Biochemist: A histidine on a helix marks this site on the G/U mismatch-specific DNA glycosylase from Burkholderiales. The binder is a nanobody, numbered sequentially along its chain.

The target is: MSTLLQALPPLLSTQTRVLILGSFPGIASLKAQQYYGHPQNQFWKILQTVWPDGAPQQHAQSYAARCDWMLSKGLGLWDVYASCEREGSLDSNIRHAQLNDFAALARHCPDLQAVAHNGAESFKHAKYVQQVMASPMQDKPALEFCRLPSTSPANAAWRFERKLQVWRDLFVQHGLVKP

The starting nanobody is: EVQLVESGGGLVQPGGSLRLSCAASGRTSRILVTAWYRQAPGKGRELVAGIDIFGATKYADSVKGRFTISRDNAKNTLYLQMNSLRPEDTAVYYCAAGNTLTPAGVSSTPSDYDYWGQGTLVTVSS

Predicted starting complex, target first:
Amino acid sequence: MSTLLQALPPLLSTQTRVLILGSFPGIASLKAQQYYGHPQNQFWKILQTVWPDGAPQQHAQSYAARCDWMLSKGLGLWDVYASCEREGSLDSNIRHAQLNDFAALARHCPDLQAVAHNGAESFKHAKYVQQVMASPMQDKPALEFCRLPSTSPANAAWRFERKLQVWRDLFVQHGLVKP
Amino acid sequence: EVQLVESGGGLVQPGGSLRLSCAASGRTSRILVTAWYRQAPGKGRELVAGIDIFGATKYADSVKGRFTISRDNAKNTLYLQMNSLRPEDTAVYYCAAGNTLTPAGVSSTPSDYDYWGQGTLVTVSS
């Protein structure tokens, strides 16, 4: 009998321009109740490298301060799964997952320009997310939906510098950082 | 702009009930979280209850089990059902709305809320 796990609440502002969607929090993140809480997950390191003078240091600043700073840059965080059954932290062990309600998100984040999936498991649901979140009118540019190389320590295929380039390019494209 | 207008305050005996309403108008699609705060004479504002657009709620310990927050999205109206009222519930009650969801969920920090109503007085007295 596996335990039903609950995901973290979204980190969003009505000024969010880029939403990063993971699949579901790992064990370390659930324990800490913090996005990307595993010490070897590269998400926070990517932010600190892209904004070396502005991003709060992961070890020197509270999680709340890091989140406030990230939101101020126009970046938001969520996951595709609201709940699931899983043993361990691997995406391949996810079973009986329930998806989050992206329709409410679309109505309340008018500045959103891109939804970027952090990894393959999240990206499996890109068509669904795109279908639910499609702009209803021509008065706004269409949302961009894309996949990013996973920040998980399980992603051994990509060196940090290669991941950084793809992530930074997305941030530049959407005006979160200057070229 | 978002405008918030509270109603439903008044004088009530201890043990009684009141229902507060907060009508939101303007750019209400910009609201991600709403809350009721209260301010008793000589005290600061304190969170009473809050609710976000996904239905997650937070209550002050002093009101748990007696107060219920709810929202009617079609009417852009926030409600606070207050039961088993006590004299210490006497305060001006404020409706607040914010455009950011914080790591703790519904925030208890007043500066995280961008819009505030004028308040409605609730007096609990014999």

Each variant is made from and compared with the parent, the best design so far. Is Ile53 to Asn, in CDR2, likely to hurt the interaction?

Structural biologist: Yes, it is predicted to hurt. Every structure and binding change here is computed by modelling the interface, not measured. The binder's Ile53 rests against that histidine, the target's His108, whereas the Asn variant has no reliable pose. A nonpolar side chain may suit the ring better.

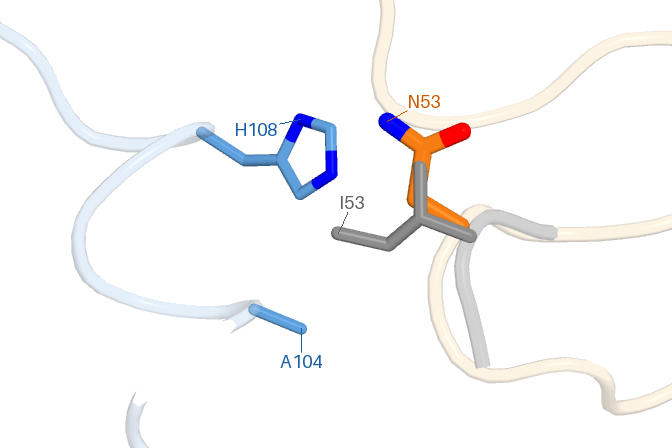
Ile53 to Asn near target Ala104 and His108, with the old side chain gray, the new one orange and target residues blue. Dashes in these pictures mark polar contacts in a single prediction; only those that persist from model to model count as bonds in the text.

Biochemist: Is the variant with Ile31 to Thr in CDR1 and Asn99 to Ser in CDR3 predicted to bind more strongly?

Structural biologist: No, the prediction is weaker binding. In the parent, Ile31 hydrogen-bonds through its backbone to target His108, and Asn99 lies against target Thr14, bonded backbone to backbone. The variant cannot be placed with confidence, and neither replacement can be blamed alone.

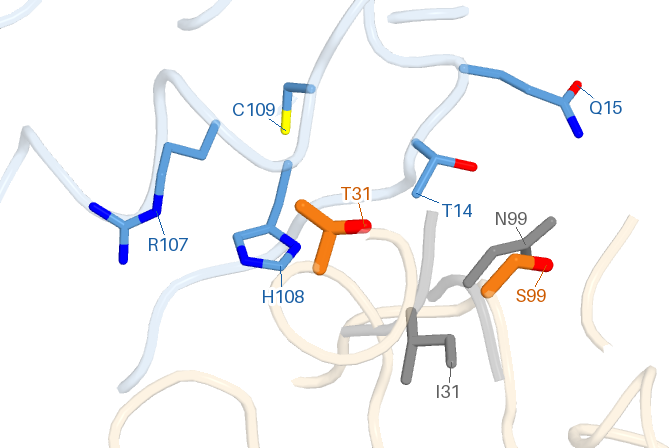
Ile31 to Thr and Asn99 to Ser, laid onto the parent's pose near target Thr14 and His108.

Biochemist: Would Phe54 to Tyr, in CDR2, strengthen the grip?

Structural biologist: No, it weakens the modelled grip. Phe54 nestles among the target's Pro10, Leu12, Trp78 and Ala104, while Tyr leaves the pose uncertain. Burying a hydroxyl in that hydrophobic pocket is probably costly.

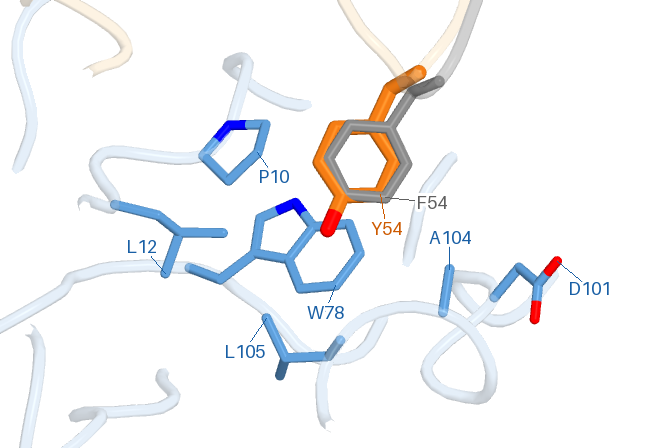
Phe54 to Tyr among target Pro10, Leu12, Trp78 and Ala104.

Biochemist: What is the expected outcome of Ser29 to Asp, in CDR1?

Structural biologist: Improved binding is expected, so this becomes the parent. Ser29's backbone bond to target His108 gives way to glancing contacts with Thr14, Arg107, His108 and Pro110, and the binder's Arg30 gains a hydrogen bond to Thr14's backbone. A negative charge may be welcome near Arg107.

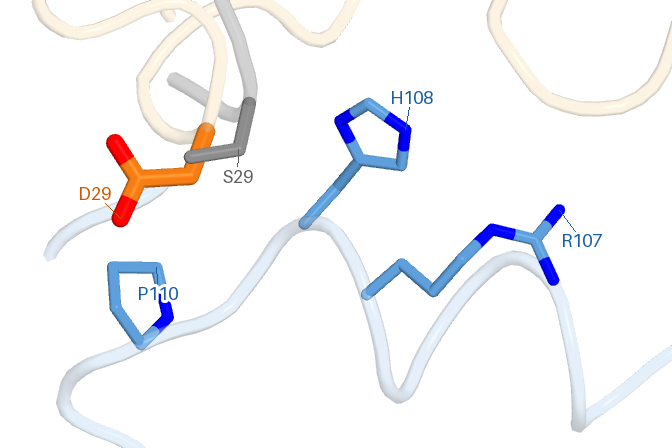
Ser29 to Asp beside target Arg107, His108 and Pro110.

Biochemist: Would you expect Asn99 to Gln with Leu101 to Ile, both in CDR3, to loosen the hold?

Structural biologist: No, the predicted hold tightens, and both carry forward. The backbone bonds to target Thr14 and Leu12 persist. Gln99 adds a hydrogen bond to Thr14, perhaps through its longer reach, and Ile101 adds nonpolar contact with target Pro10. Either or both could be responsible.

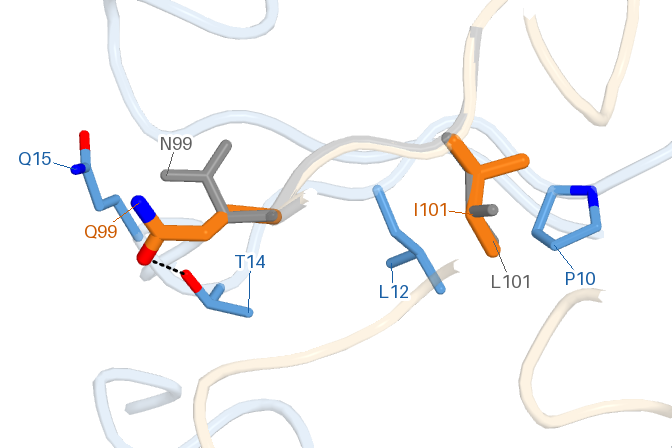
Asn99 to Gln and Leu101 to Ile along target Pro10, Leu12, Thr14 and Gln15.

Biochemist: How does binding shift, if at all, with Gln99 to Thr?

Structural biologist: Computed binding shifts sharply downward. Thr keeps the backbone pairing and packing with target Thr14 but loses the additional hydrogen bond, probably because it is too short.

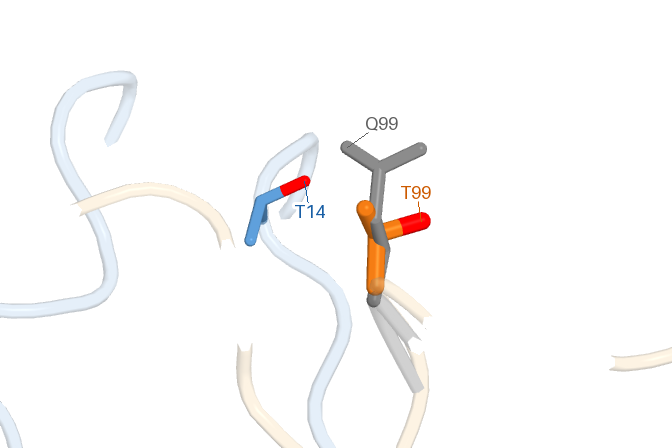
Gln99 to Thr beside target Thr14.

Biochemist: Is Asp29 to Gln likely to hurt the interaction?

Structural biologist: Yes, the prediction is that it does. Gln29 trades Asp's light contacts for a backbone bond to target His108, while the binder's Arg30 loses its contact with target Pro110 and the salt bridge it makes to Asp111 in the parent. Removing the charge near target Arg107 may unsettle the loop.

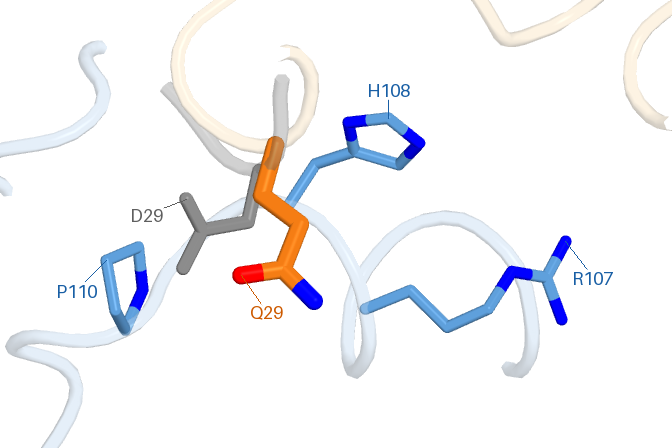
Asp29 to Gln near target Arg107, His108 and Pro110.

Biochemist: Is the variant with Leu32 to Tyr in CDR1 and Pro103 to Trp in CDR3 predicted to bind more strongly?

Structural biologist: No, it is predicted to bind more weakly. Tyr32 keeps Leu's contacts with target Leu12, Ser13 and His108 and bonds to His108's backbone, but leaves Thr14. Trp103 keeps target Tyr63 and Cys67 while exchanging Leu11 for Ala64. The binder's Gln99 also loses a hydrogen bond to Thr14. Either bulky ring might disturb the fit.

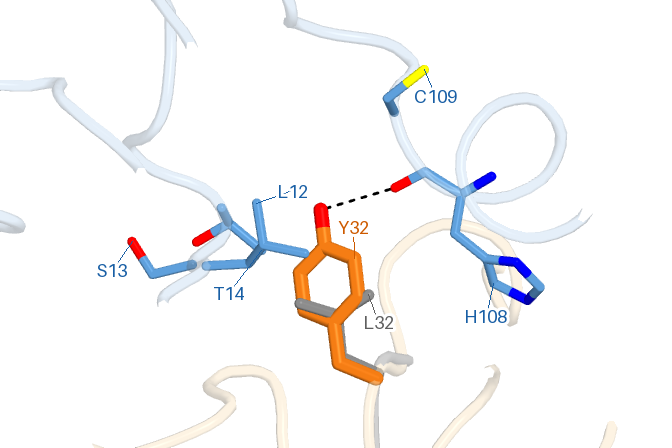
Leu32 to Tyr among target Leu12, Ser13, Thr14 and His108.

Biochemist: Would Arg30 to Tyr, in CDR1, strengthen the grip?

Structural biologist: No, modelled binding stays roughly where it is, and the parent keeps Arg. Both side chains lie against target Thr14 and Pro110, but Tyr forfeits the salt bridge to Asp111. That suggests the charge pair is dispensable when the packing survives.

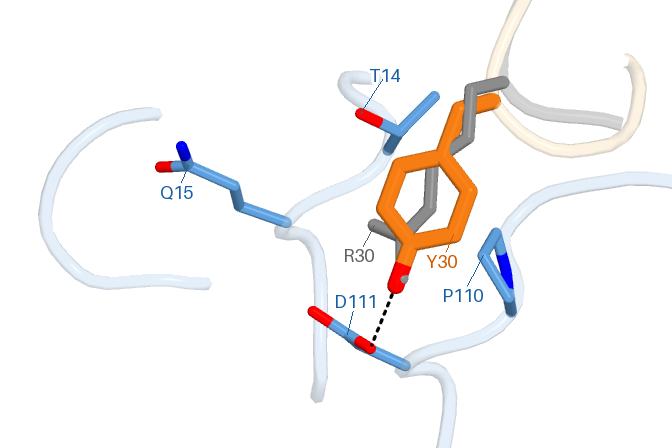
Arg30 to Tyr near target Thr14, Pro110 and Asp111.

Biochemist: What is the expected outcome of Phe54 to Tyr on the present parent?

Structural biologist: Greatly diminished binding is expected. Phe54's pocket now also includes target Leu105, and Tyr again yields no dependable pose. The same direction in two backgrounds suggests that the pocket disfavors the hydroxyl.

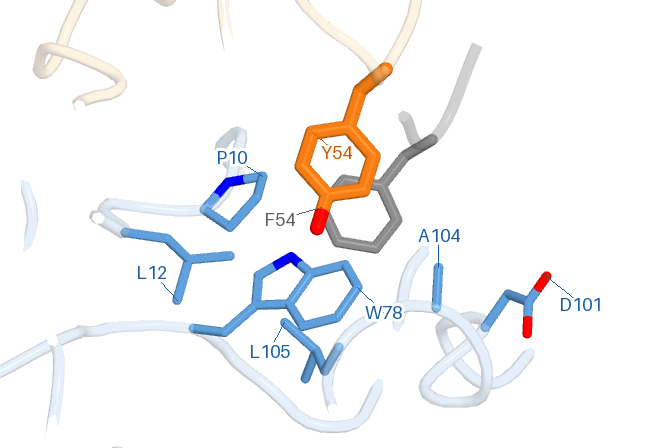
Phe54 to Tyr among target Pro10, Leu12, Trp78, Ala104 and Leu105.

Biochemist: Would you expect Asp29 to Leu to loosen the hold?

Structural biologist: Yes, the predicted hold loosens a great deal. Asp29 only brushes the target around Arg107, and the Leu variant has no trustworthy pose to inspect. With Ser and Gln also trailing Asp, a preference for negative charge is plausible.

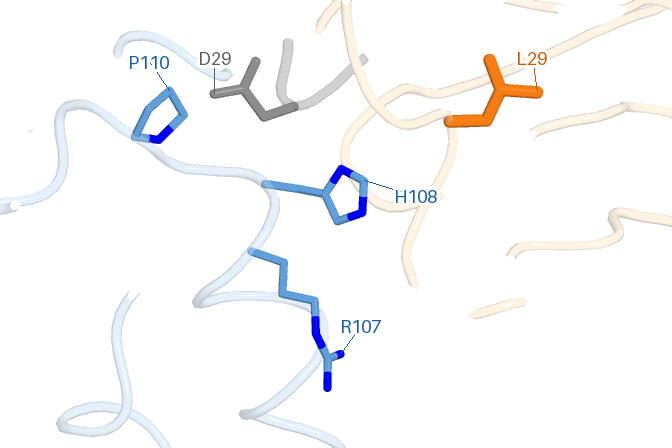
Asp29 to Leu, laid onto the parent's pose near target Arg107, His108 and Pro110.

Biochemist: How does binding shift, if at all, with Thr34 to Met, in CDR1?

Structural biologist: Computed binding hardly shifts, so Thr stays. Neither side chain makes lasting contact with the target, which probably explains the indifference.

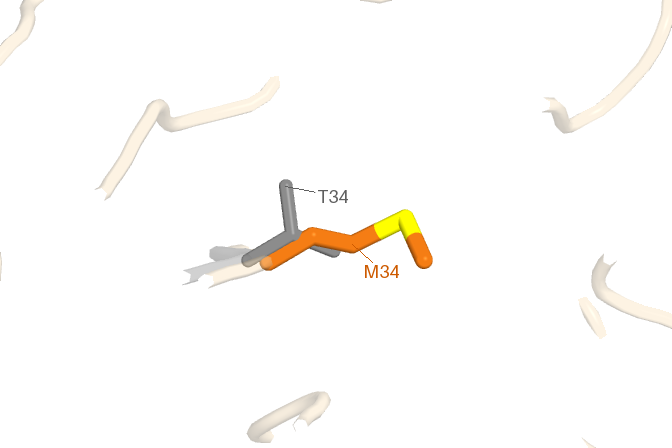
Thr34 to Met, with no target residue close enough to draw.

Biochemist: Is Thr28 to Asn, also in CDR1, likely to hurt the interaction?

Structural biologist: No, the predicted interaction stays about the same, and the parent stands. Both small polar residues merely graze target His108.

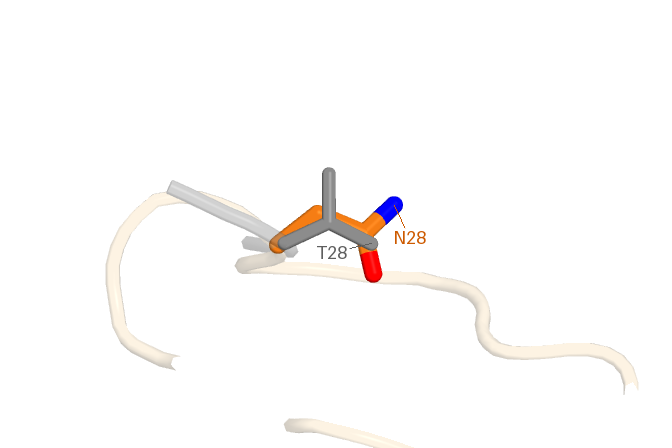
Thr28 to Asn, with no target residue near enough to show.

Biochemist: Is the Thr102 to Gly variant, in CDR3, predicted to bind more strongly?

Structural biologist: Yes, far more strongly in the prediction, and it becomes the parent. Thr102 skims target Pro10 and Leu11, and Gly skims those and Leu71, while the binder's Pro103 gains contact with target Ala64. These modest changes hardly explain so large a gain. Perhaps glycine's small size and backbone freedom let the loop settle against the helix.

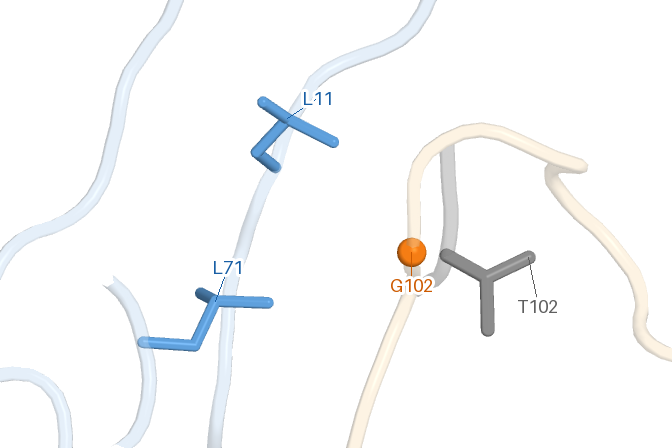
Thr102 to Gly near target Leu11 and Leu71.

Biochemist: Would Gly102 to Tyr strengthen the grip?

Structural biologist: No, it severely weakens the modelled grip. Tyr adds only faint contacts with target Pro9 and Asp68 to those Gly makes. The binder's Pro103 loses target Ala64 and meets Tyr35, and its Arg30 picks up target Thr14. As with Thr, a side chain here may keep the loop from seating.

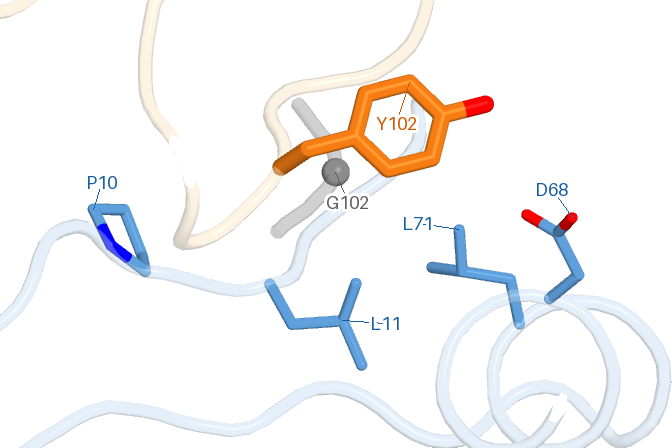
Gly102 to Tyr among target Pro10, Leu11, Asp68 and Leu71.

Biochemist: What is the expected outcome of Gln99 to Tyr?

Structural biologist: Much weaker binding is expected. Tyr retains the backbone pairing and packing with target Thr14, but loses the hydrogen bonds Gln's side chain now makes to Thr14 and Gln15. The binder's Leu32 also slips off Thr14, though its Asp29 gains a backbone bond to target His108. Together with the Thr result, this points to a preference for a long, flexible amide.

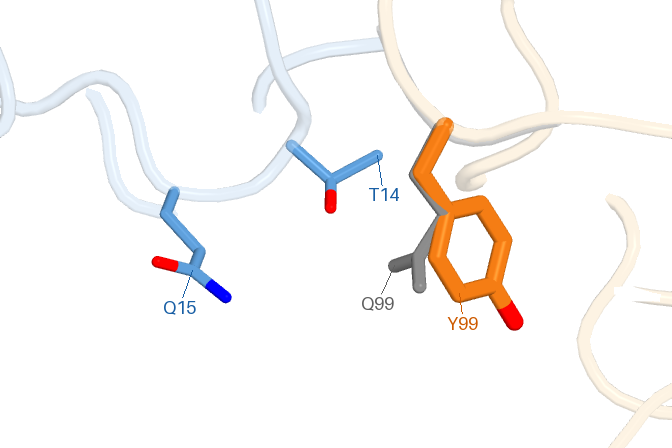
Gln99 to Tyr beside target Thr14 and Gln15.

Biochemist: Which design comes out best overall?

Structural biologist: The one carrying Ser29 to Asp, Asn99 to Gln, Leu101 to Ile and Thr102 to Gly. It is predicted to bind far better than the start, with a confidently modelled interface.

Its sequence is: EVQLVESGGGLVQPGGSLRLSCAASGRTDRILVTAWYRQAPGKGRELVAGIDIFGATKYADSVKGRFTISRDNAKNTLYLQMNSLRPEDTAVYYCAAGQTIGPAGVSSTPSDYDYWGQGTLVTVSS

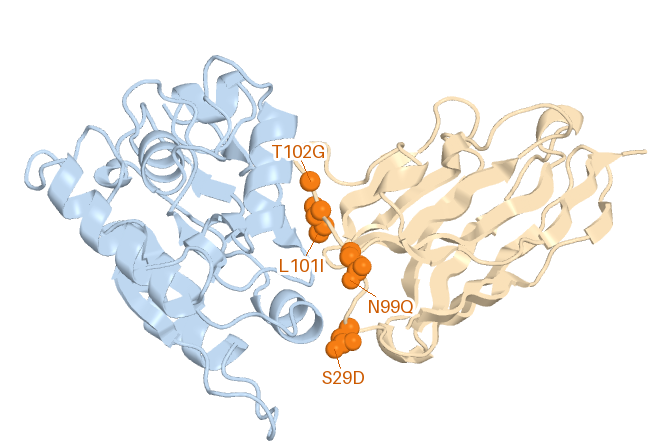
The whole final complex, with the target pale blue, the binder pale orange and side chains that differ from the start as orange spheres.

Biochemist: So what does this target want from a binder?

Structural biologist: The predictions favor nonpolar packing anchored by backbone hydrogen bonds. The binder's Phe54 fills the pocket around target Leu12 and Trp78, its Leu32 and Ile53 lean on His108, and its Pro103 meets the helix bearing Tyr63, Ala64 and Cys67. The backbones of binder Ile31, Gln99 and Ile101 bond to target His108, Thr14 and Leu12 respectively.

On the binder, they also favor an acidic residue at 29, glutamine's amide at 99 and glycine at 102, while 28, 30 and 34 each tolerate the replacement tried. They argue against a hydroxyl on the ring at 54, Asn at 53, neutral residues at 29 (especially Leu), Thr or Tyr at 99, bulk at 102, and large aromatic rings at 32 and 103 together.